Swapping side chains on a minibinder for a Microvirga DUF6894 protein

A lone tryptophan sits among phenylalanines and valines on the target, a DUF6894 family protein from Microvirga. From this oily patch, the binding site extends to a strand and loops dotted with arginines.

Target sequence: MPQYNFVICNSRGRAKYPRSFDLPDIEAARHAALKIARVFTEVVPFWRGLPPEQKSDFVVEIVDEAGETTLTVPFRDVDELKP

Starting binder, three helices in 88 residues: MEEEMEEEMEEELKKELKKEVKKFIRKLFKLIRLLIEEDEPDEEEIRRYKAELQASAQKILALLKALNGSHEGKEIFFEAFLAYAAQQ

Predicted starting complex, target first:
């Protein structure tokens, strides 16, 4: 099963999750990235009040076993997830 | 003398800030692991983690405002989060 690493980042910095996850494919990895973004926005209670440009700056990078960023998932895509 | 008390107060606030940011990051990472690795995670446990993280985030914001005298500490919060997480 492929391994993926996840990095929360914006233009100012990166916060790499320290462990890999075994996920069946890139679709599953994207879904996991959306879950990460959603929980981050839920636990930061002033997120809703941020200017749109600051919110759009945040992404989750999905890194494969070769160390390459395979997909970049913007935080704004969390609206695709069910409540 | 007053200046020395302000410096001592500032150093205590910085220590508390570092402590609280580390706690927030550890707890956030535990919640992320729970949400991704478990098929049916306990909803009450998730809710508890979220509440604790929300409280921690507010405390961090309050500490940042006290240290900087800033009414816009929200941007500083994200900078502190990313800076400390990068040190893992």
């Amino acid at each position: 099963m492929p391994q993926y690493n996840f990095v929360i980042c914006n233009s100012r910095g990166r916060a790499k999750y320290p462990r890999s996850f075994d996920l069946p494919d890139i679709e599953a990895a994207r879904h996991a990235a959306l879950k990460i973004a959603r929980v981050f926005t839920e636990v930061v209670p002033f997120w809703r009040g941020l200017p749109p440009e600051q919110k759009s700056d945040f992404v989750v990078e999905i890194v494969d076993e070769a160390g390459e960023t395979t997909l970049t998932v913007p935080f704004r895509d969390v609206d695709e997830l069910k409540p | 003398m007053e200046e020395e008390m302000e410096e001592e107060m500032e150093e205590e606030l910085k220590k508390e800030l570092k402590k609280e940011v580390k706690k927030f990051i550890r707890k956030l990472f535990k919640l992320i692991r729970l949400l991704i690795e478990e098929d049916e995670p306990d909803e009450e446990e998730i809710r508890r983690y979220k509440a604790e993280l929300q409280a921690s985030a507010q405390k961090i914001l309050a500490l940042l405002k006290a240290l900087n005298g800033s009414h816009e500490g929200k941007e500083i919060f994200f900078e502190a989060f990313l800076a400390y997480a990068a040190q893992q």

Every structure and every shift in binding here was computed, not measured. Each design was made from the best design so far, and its swaps were kept only if it improved on that.

The first design combined E37S in helix 1 with Q58R in helix 2, and the predicted result was roughly a tie with the start. The old side chains rested on target F21 and P45, respectively, while the new ones only grazed them, suggesting that neither contact contributed much.

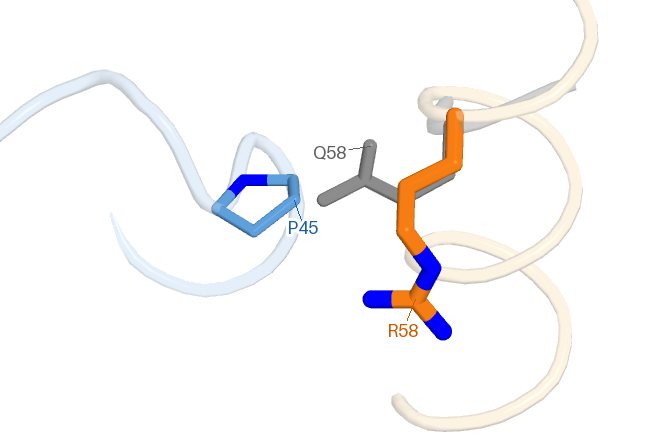
Q58R near target P45, with the old side chain gray, the new one orange and target residues blue. Throughout, dashed lines are the polar contacts of just the one model drawn; some don't hold up in repeat predictions, and the text doesn't count them.

With L53W and Q54E in helix 2, predicted binding fell sharply. Both original residues lay against target V43, and binder Q54 hydrogen-bonded to the backbone of target E42. The variant could not be placed reliably, so crowding by the tryptophan is only a guess.

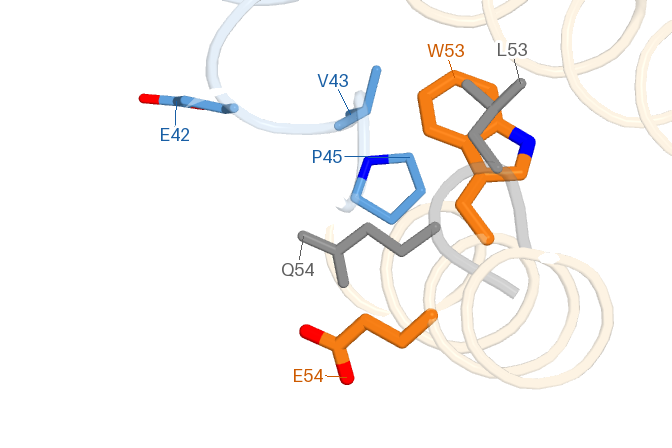
L53W and Q54E beside target E42, V43 and P45.

Next to the start, the L28V and L53M design was predicted to bind worse. Methionine kept leucine's contact with target V43, but position 28 in helix 1 traded target F40 for V43. Valine, which branches close to the backbone, may have lacked leucine's reach.

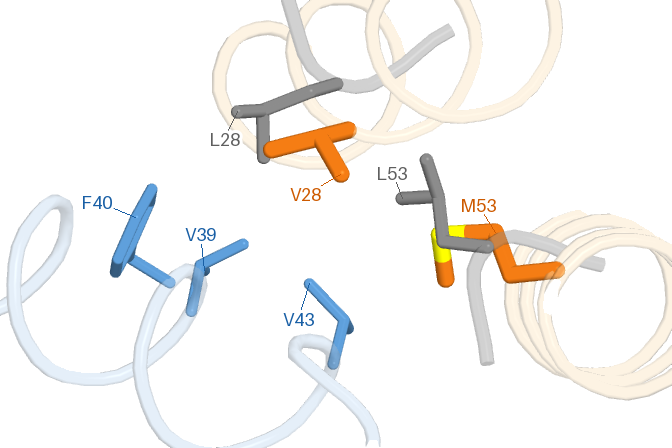
L28V and L53M with target V39, F40 and V43.

F77N and F81Q came next, in helix 3, and the computed result was a large loss. Binder F77 had covered target V44 and F46, and F81 target A15 and F40. The polar replacements lost these contacts and the binder shifted, as might be expected when amides face an oily surface.

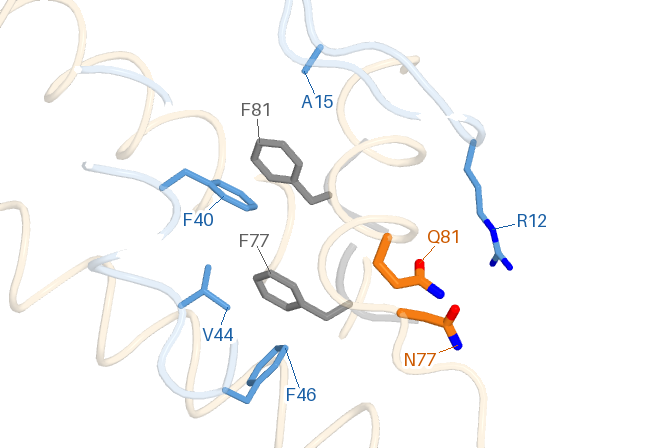
F77N and F81Q among target R12, A15, F40, V44 and F46.

With I36V, K50G and F81L, one in each helix, modelled binding weakened. Valine lost touch with target I36, glycine gave up lysine's salt bridge to target E42, and leucine held target F40 but not A15. Each smaller residue covered less, so any could have contributed.

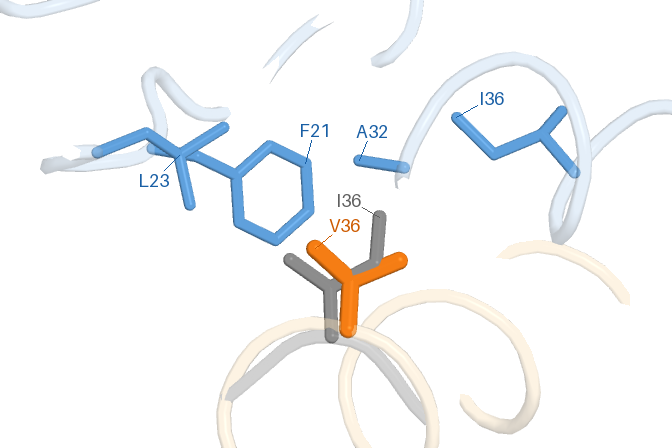
Binder I36V near target F21, L23, A32 and I36.

Compared with the start, the L28I, L31M and Q58E design was predicted to bind less well. Like valine before it, isoleucine at 28 left target F40 for V43. Binder M31 only brushed target V39, where leucine had nestled, and E58 let go of target P45.

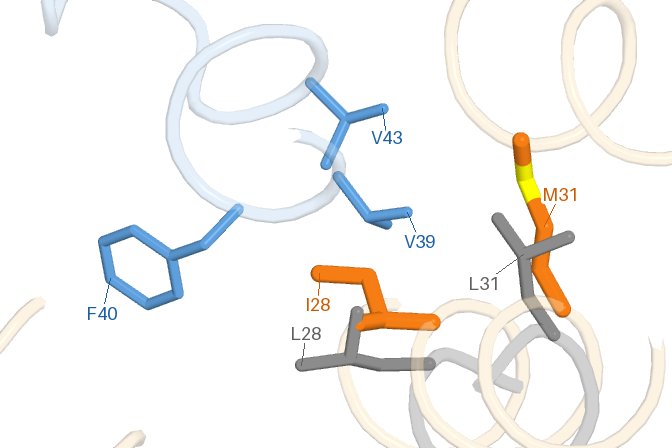
L28I and L31M beside target V39, F40 and V43.

Pairing R33E with I36V in helix 1 produced a predicted loss. Glutamate removed a positive charge near target R19 and hydrogen-bonded to target Y17, while valine kept isoleucine's partners. These seemingly favorable contacts do not explain the result.

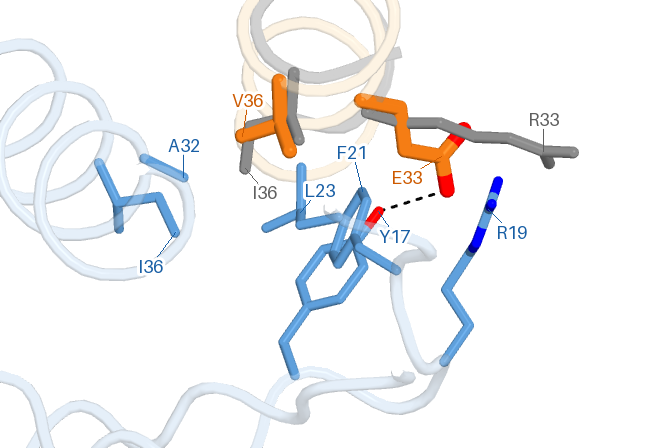
Binder R33E and I36V with target Y17, R19, F21, A32 and I36.

With R33K and A85Y, expected binding faded. Lysine still put a positive charge beside target R19, and tyrosine in helix 3 touched target A15 as alanine had. Losses elsewhere, including binder Q54's hydrogen bond to target E42, may have mattered.

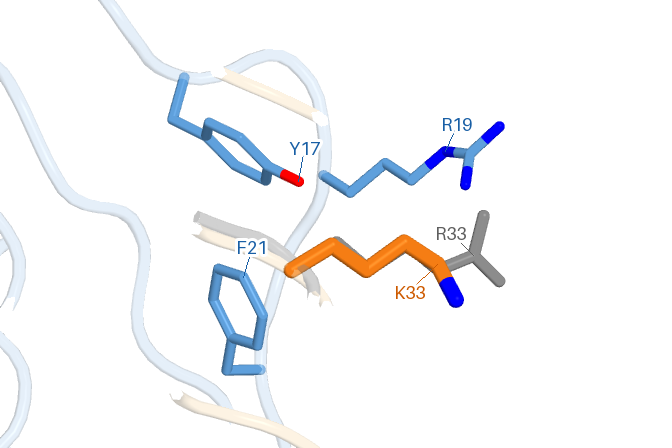
R33K near target Y17, R19 and F21.

Against the start, the A57G and L82Y design was predicted to bind better. In helix 3, leucine had touched target G13 and R14. Tyrosine extended that to R12 and A15 and hydrogen-bonded to target N10, plausibly because a broad ring with a polar tip suits this polar stretch. Position 57 in helix 2 only skimmed the target either way, though its effect was not isolated. Both swaps were kept.

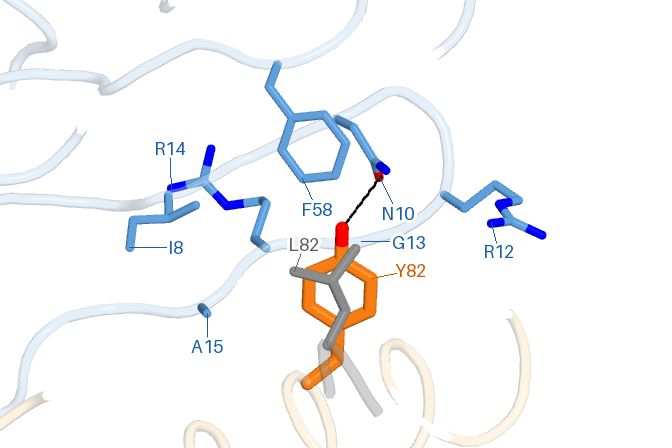
L82Y alongside target N10, R12, G13, R14 and A15.

K74H, F78Y and A85L, all in helix 3, gave a computed loss relative to this new best design. Histidine gained a hydrogen bond to target Q54, and leucine stayed on target A15. Tyrosine at 78 kept target F40 and F58 but lost F46, perhaps because its hydroxyl fitted poorly among nonpolar rings.

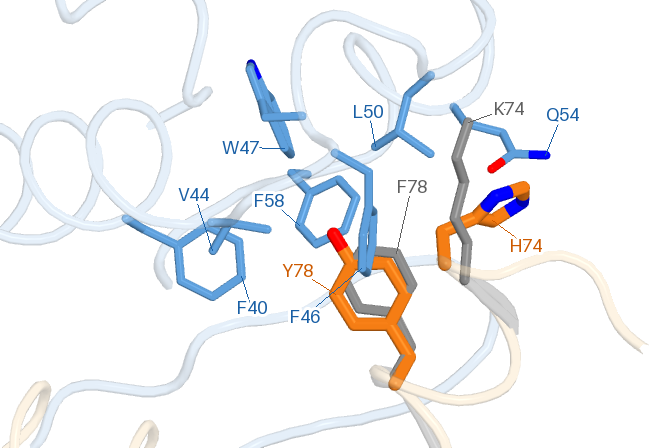
K74H and F78Y with target F40, F46, L50, Q54 and F58.

With L61F, N68F and E79D, predicted binding strengthened. In helix 2, F61 spanned target P45 and F46, where leucine had reached only P45. In helix 3, D79 formed a salt bridge with target R12, which glutamate had made at the start but had since lost. Position 68 had no lasting contact before or after. All three swaps went forward, their separate contributions unknown.

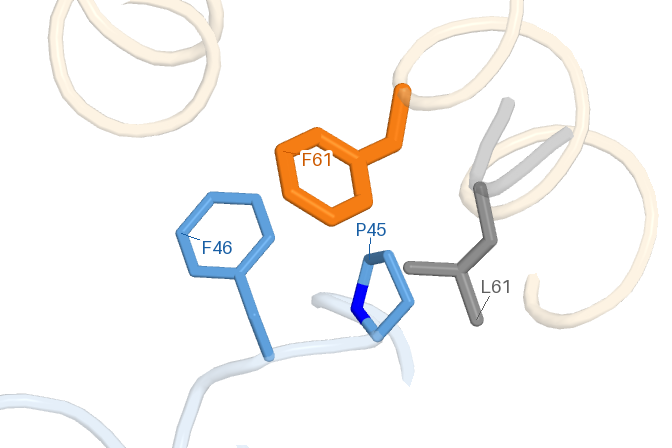
L61F beside target P45 and F46.

Next to the best design so far, the F78Y and Q88E design was predicted to bind far worse. Binder F78 had nestled among target F40, V44, F46, W47, L50 and F58, and tyrosine lost V44, W47 and L50. The binder's terminal residue merely grazed target P18 either way, so the likelier cause was a hydroxyl in an oily pocket.

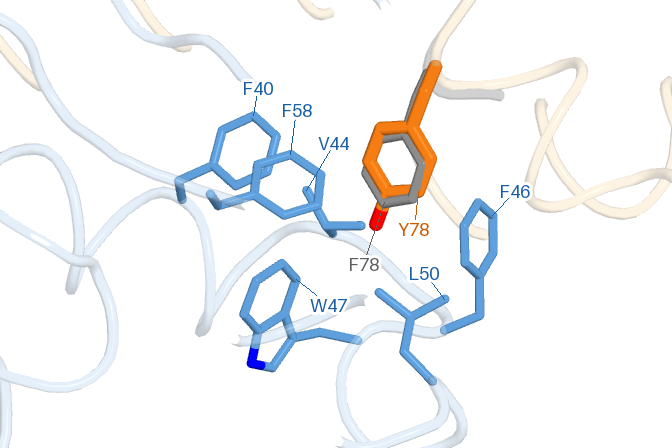
F78Y among target F40, V44, F46, W47, L50 and F58.

For F29D and K74Y, the modelled outcome was a steep drop. Aspartate in helix 1 gained a hydrogen bond to target Y17 and a salt bridge to R19, but lost phenylalanine's contact with target P18. Binder Y74 added target L50 and Q54, while Y82 lost its bond to the backbone of target N10. The new polar contacts may not have repaid the loss of a ring.

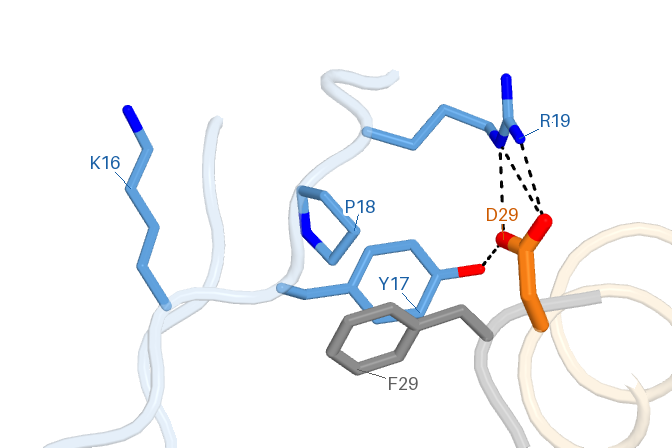
F29D near target K16, Y17, P18 and R19.

With L31R, R33H and G57S, predicted binding dropped greatly. Arginine scarcely reached target V39, leucine's former partner, and histidine only brushed target Y17, R19 and F21. Serine gained a hydrogen bond to the backbone of target V43. Putting a charge at a greasy contact may have outweighed both that bond and the removal of R33's repulsion.

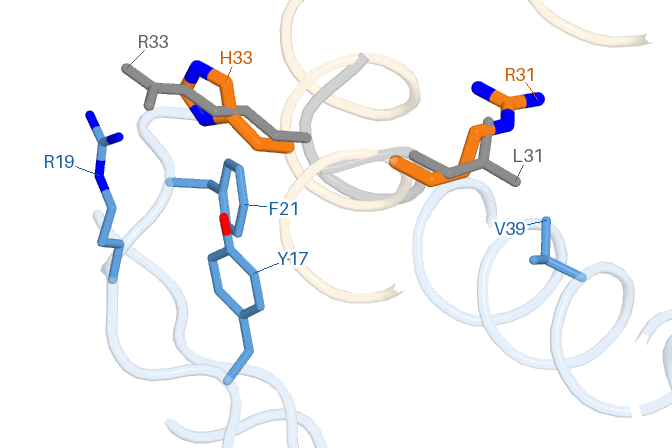
L31R and R33H with target Y17, R19, F21 and V39.

The E37S, K50L and Q87E design was expected to bind about as well as the best design so far. Serine loosened the contact with target F21, and position 87 stayed off the interface. Leucine leaned on target E42 in place of lysine's salt bridge, suggesting that the bridge was dispensable.

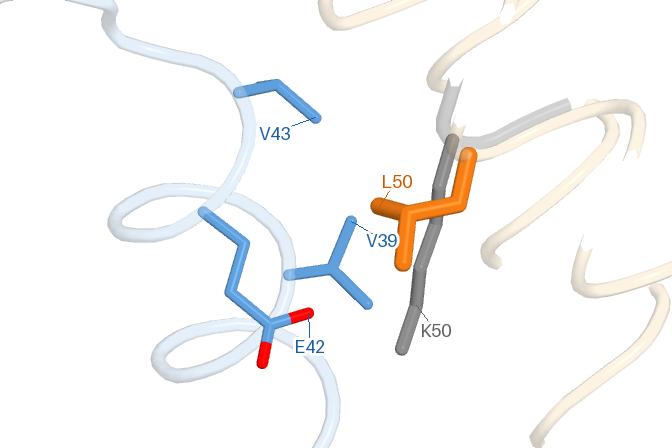
K50L beside target V39, E42 and V43.

Q58E in helix 2 and A85Q in helix 3 gave a computed loss relative to the best design so far. Glutamate rested on target P45 and glutamine on target A15, just as the old side chains had, so the contacts leave the result unexplained. The added charge and polarity may have been a poor match for these nonpolar partners.

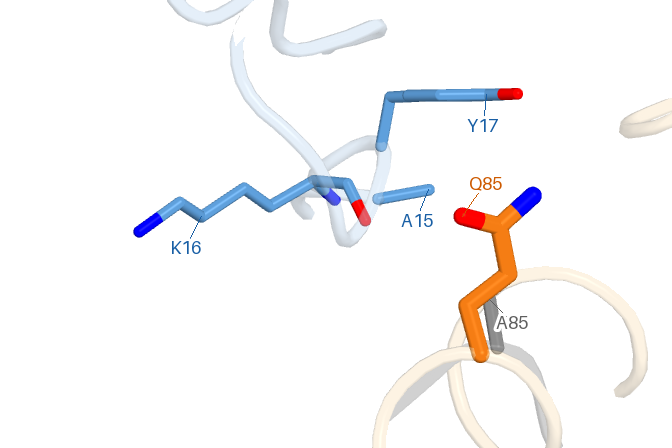
A85Q near target A15, K16 and Y17.

L34I was paired with K50L, and the prediction was a gain. Position 34 in helix 1 had no stable target contact before or after, and leucine at 50 exchanged the salt bridge for a light touch on target E42 and V43. The contacts do not explain the improvement, and neither swap was tried alone. Both were kept.

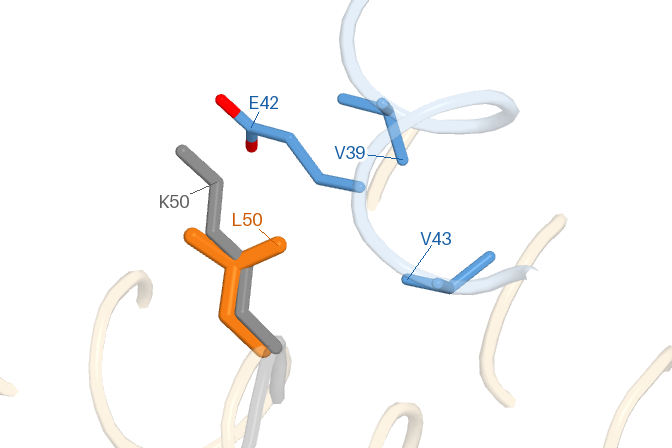
K50L with target V39, E42 and V43.

The L34I and K50L design was the best overall, predicted to bind far better than the start. It also carried the earlier A57G, L61F, N68F, E79D and L82Y.

Final binder: MEEEMEEEMEEELKKELKKEVKKFIRKLFKLIRILIEEDEPDEEEIRRYLAELQASGQKIFALLKALFGSHEGKEIFFDAFYAYAAQQ

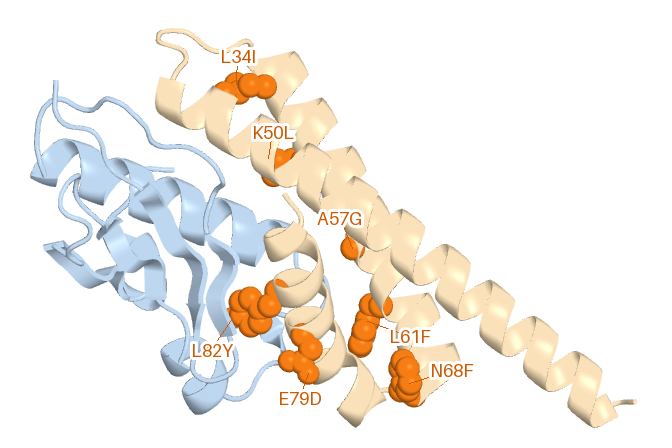
The whole final complex, with the target pale blue, the binder pale orange and the side chains that differ from the start as orange spheres.

Against this target, the predictions favor aromatic rings over the oily patch. Binder F78 sat in the pocket around target F40, F46 and W47, with F61 and F77 covering target P45 and F46, and F81 bridging target A15 and F40. Along helix 1, they favor keeping nonpolar side chains: F29 on target Y17 and P18, L31 on target V39, and isoleucines at 32 and 36 against target I36. In helix 2, L53 stayed on target V43 and Q54 on the backbone of target E42. At the polar edge, the favored design offered Y82 to target N10 and D79 to target R12, though each arrived with other swaps.

The predictions argue against a hydroxyl at binder position 78, polar or charged side chains at 29, 31, 77 and 81, and larger replacements for alanine at 85, with the caveat that none was tested alone. New hydrogen bonds and salt bridges did not appear to make up for lost nonpolar contact.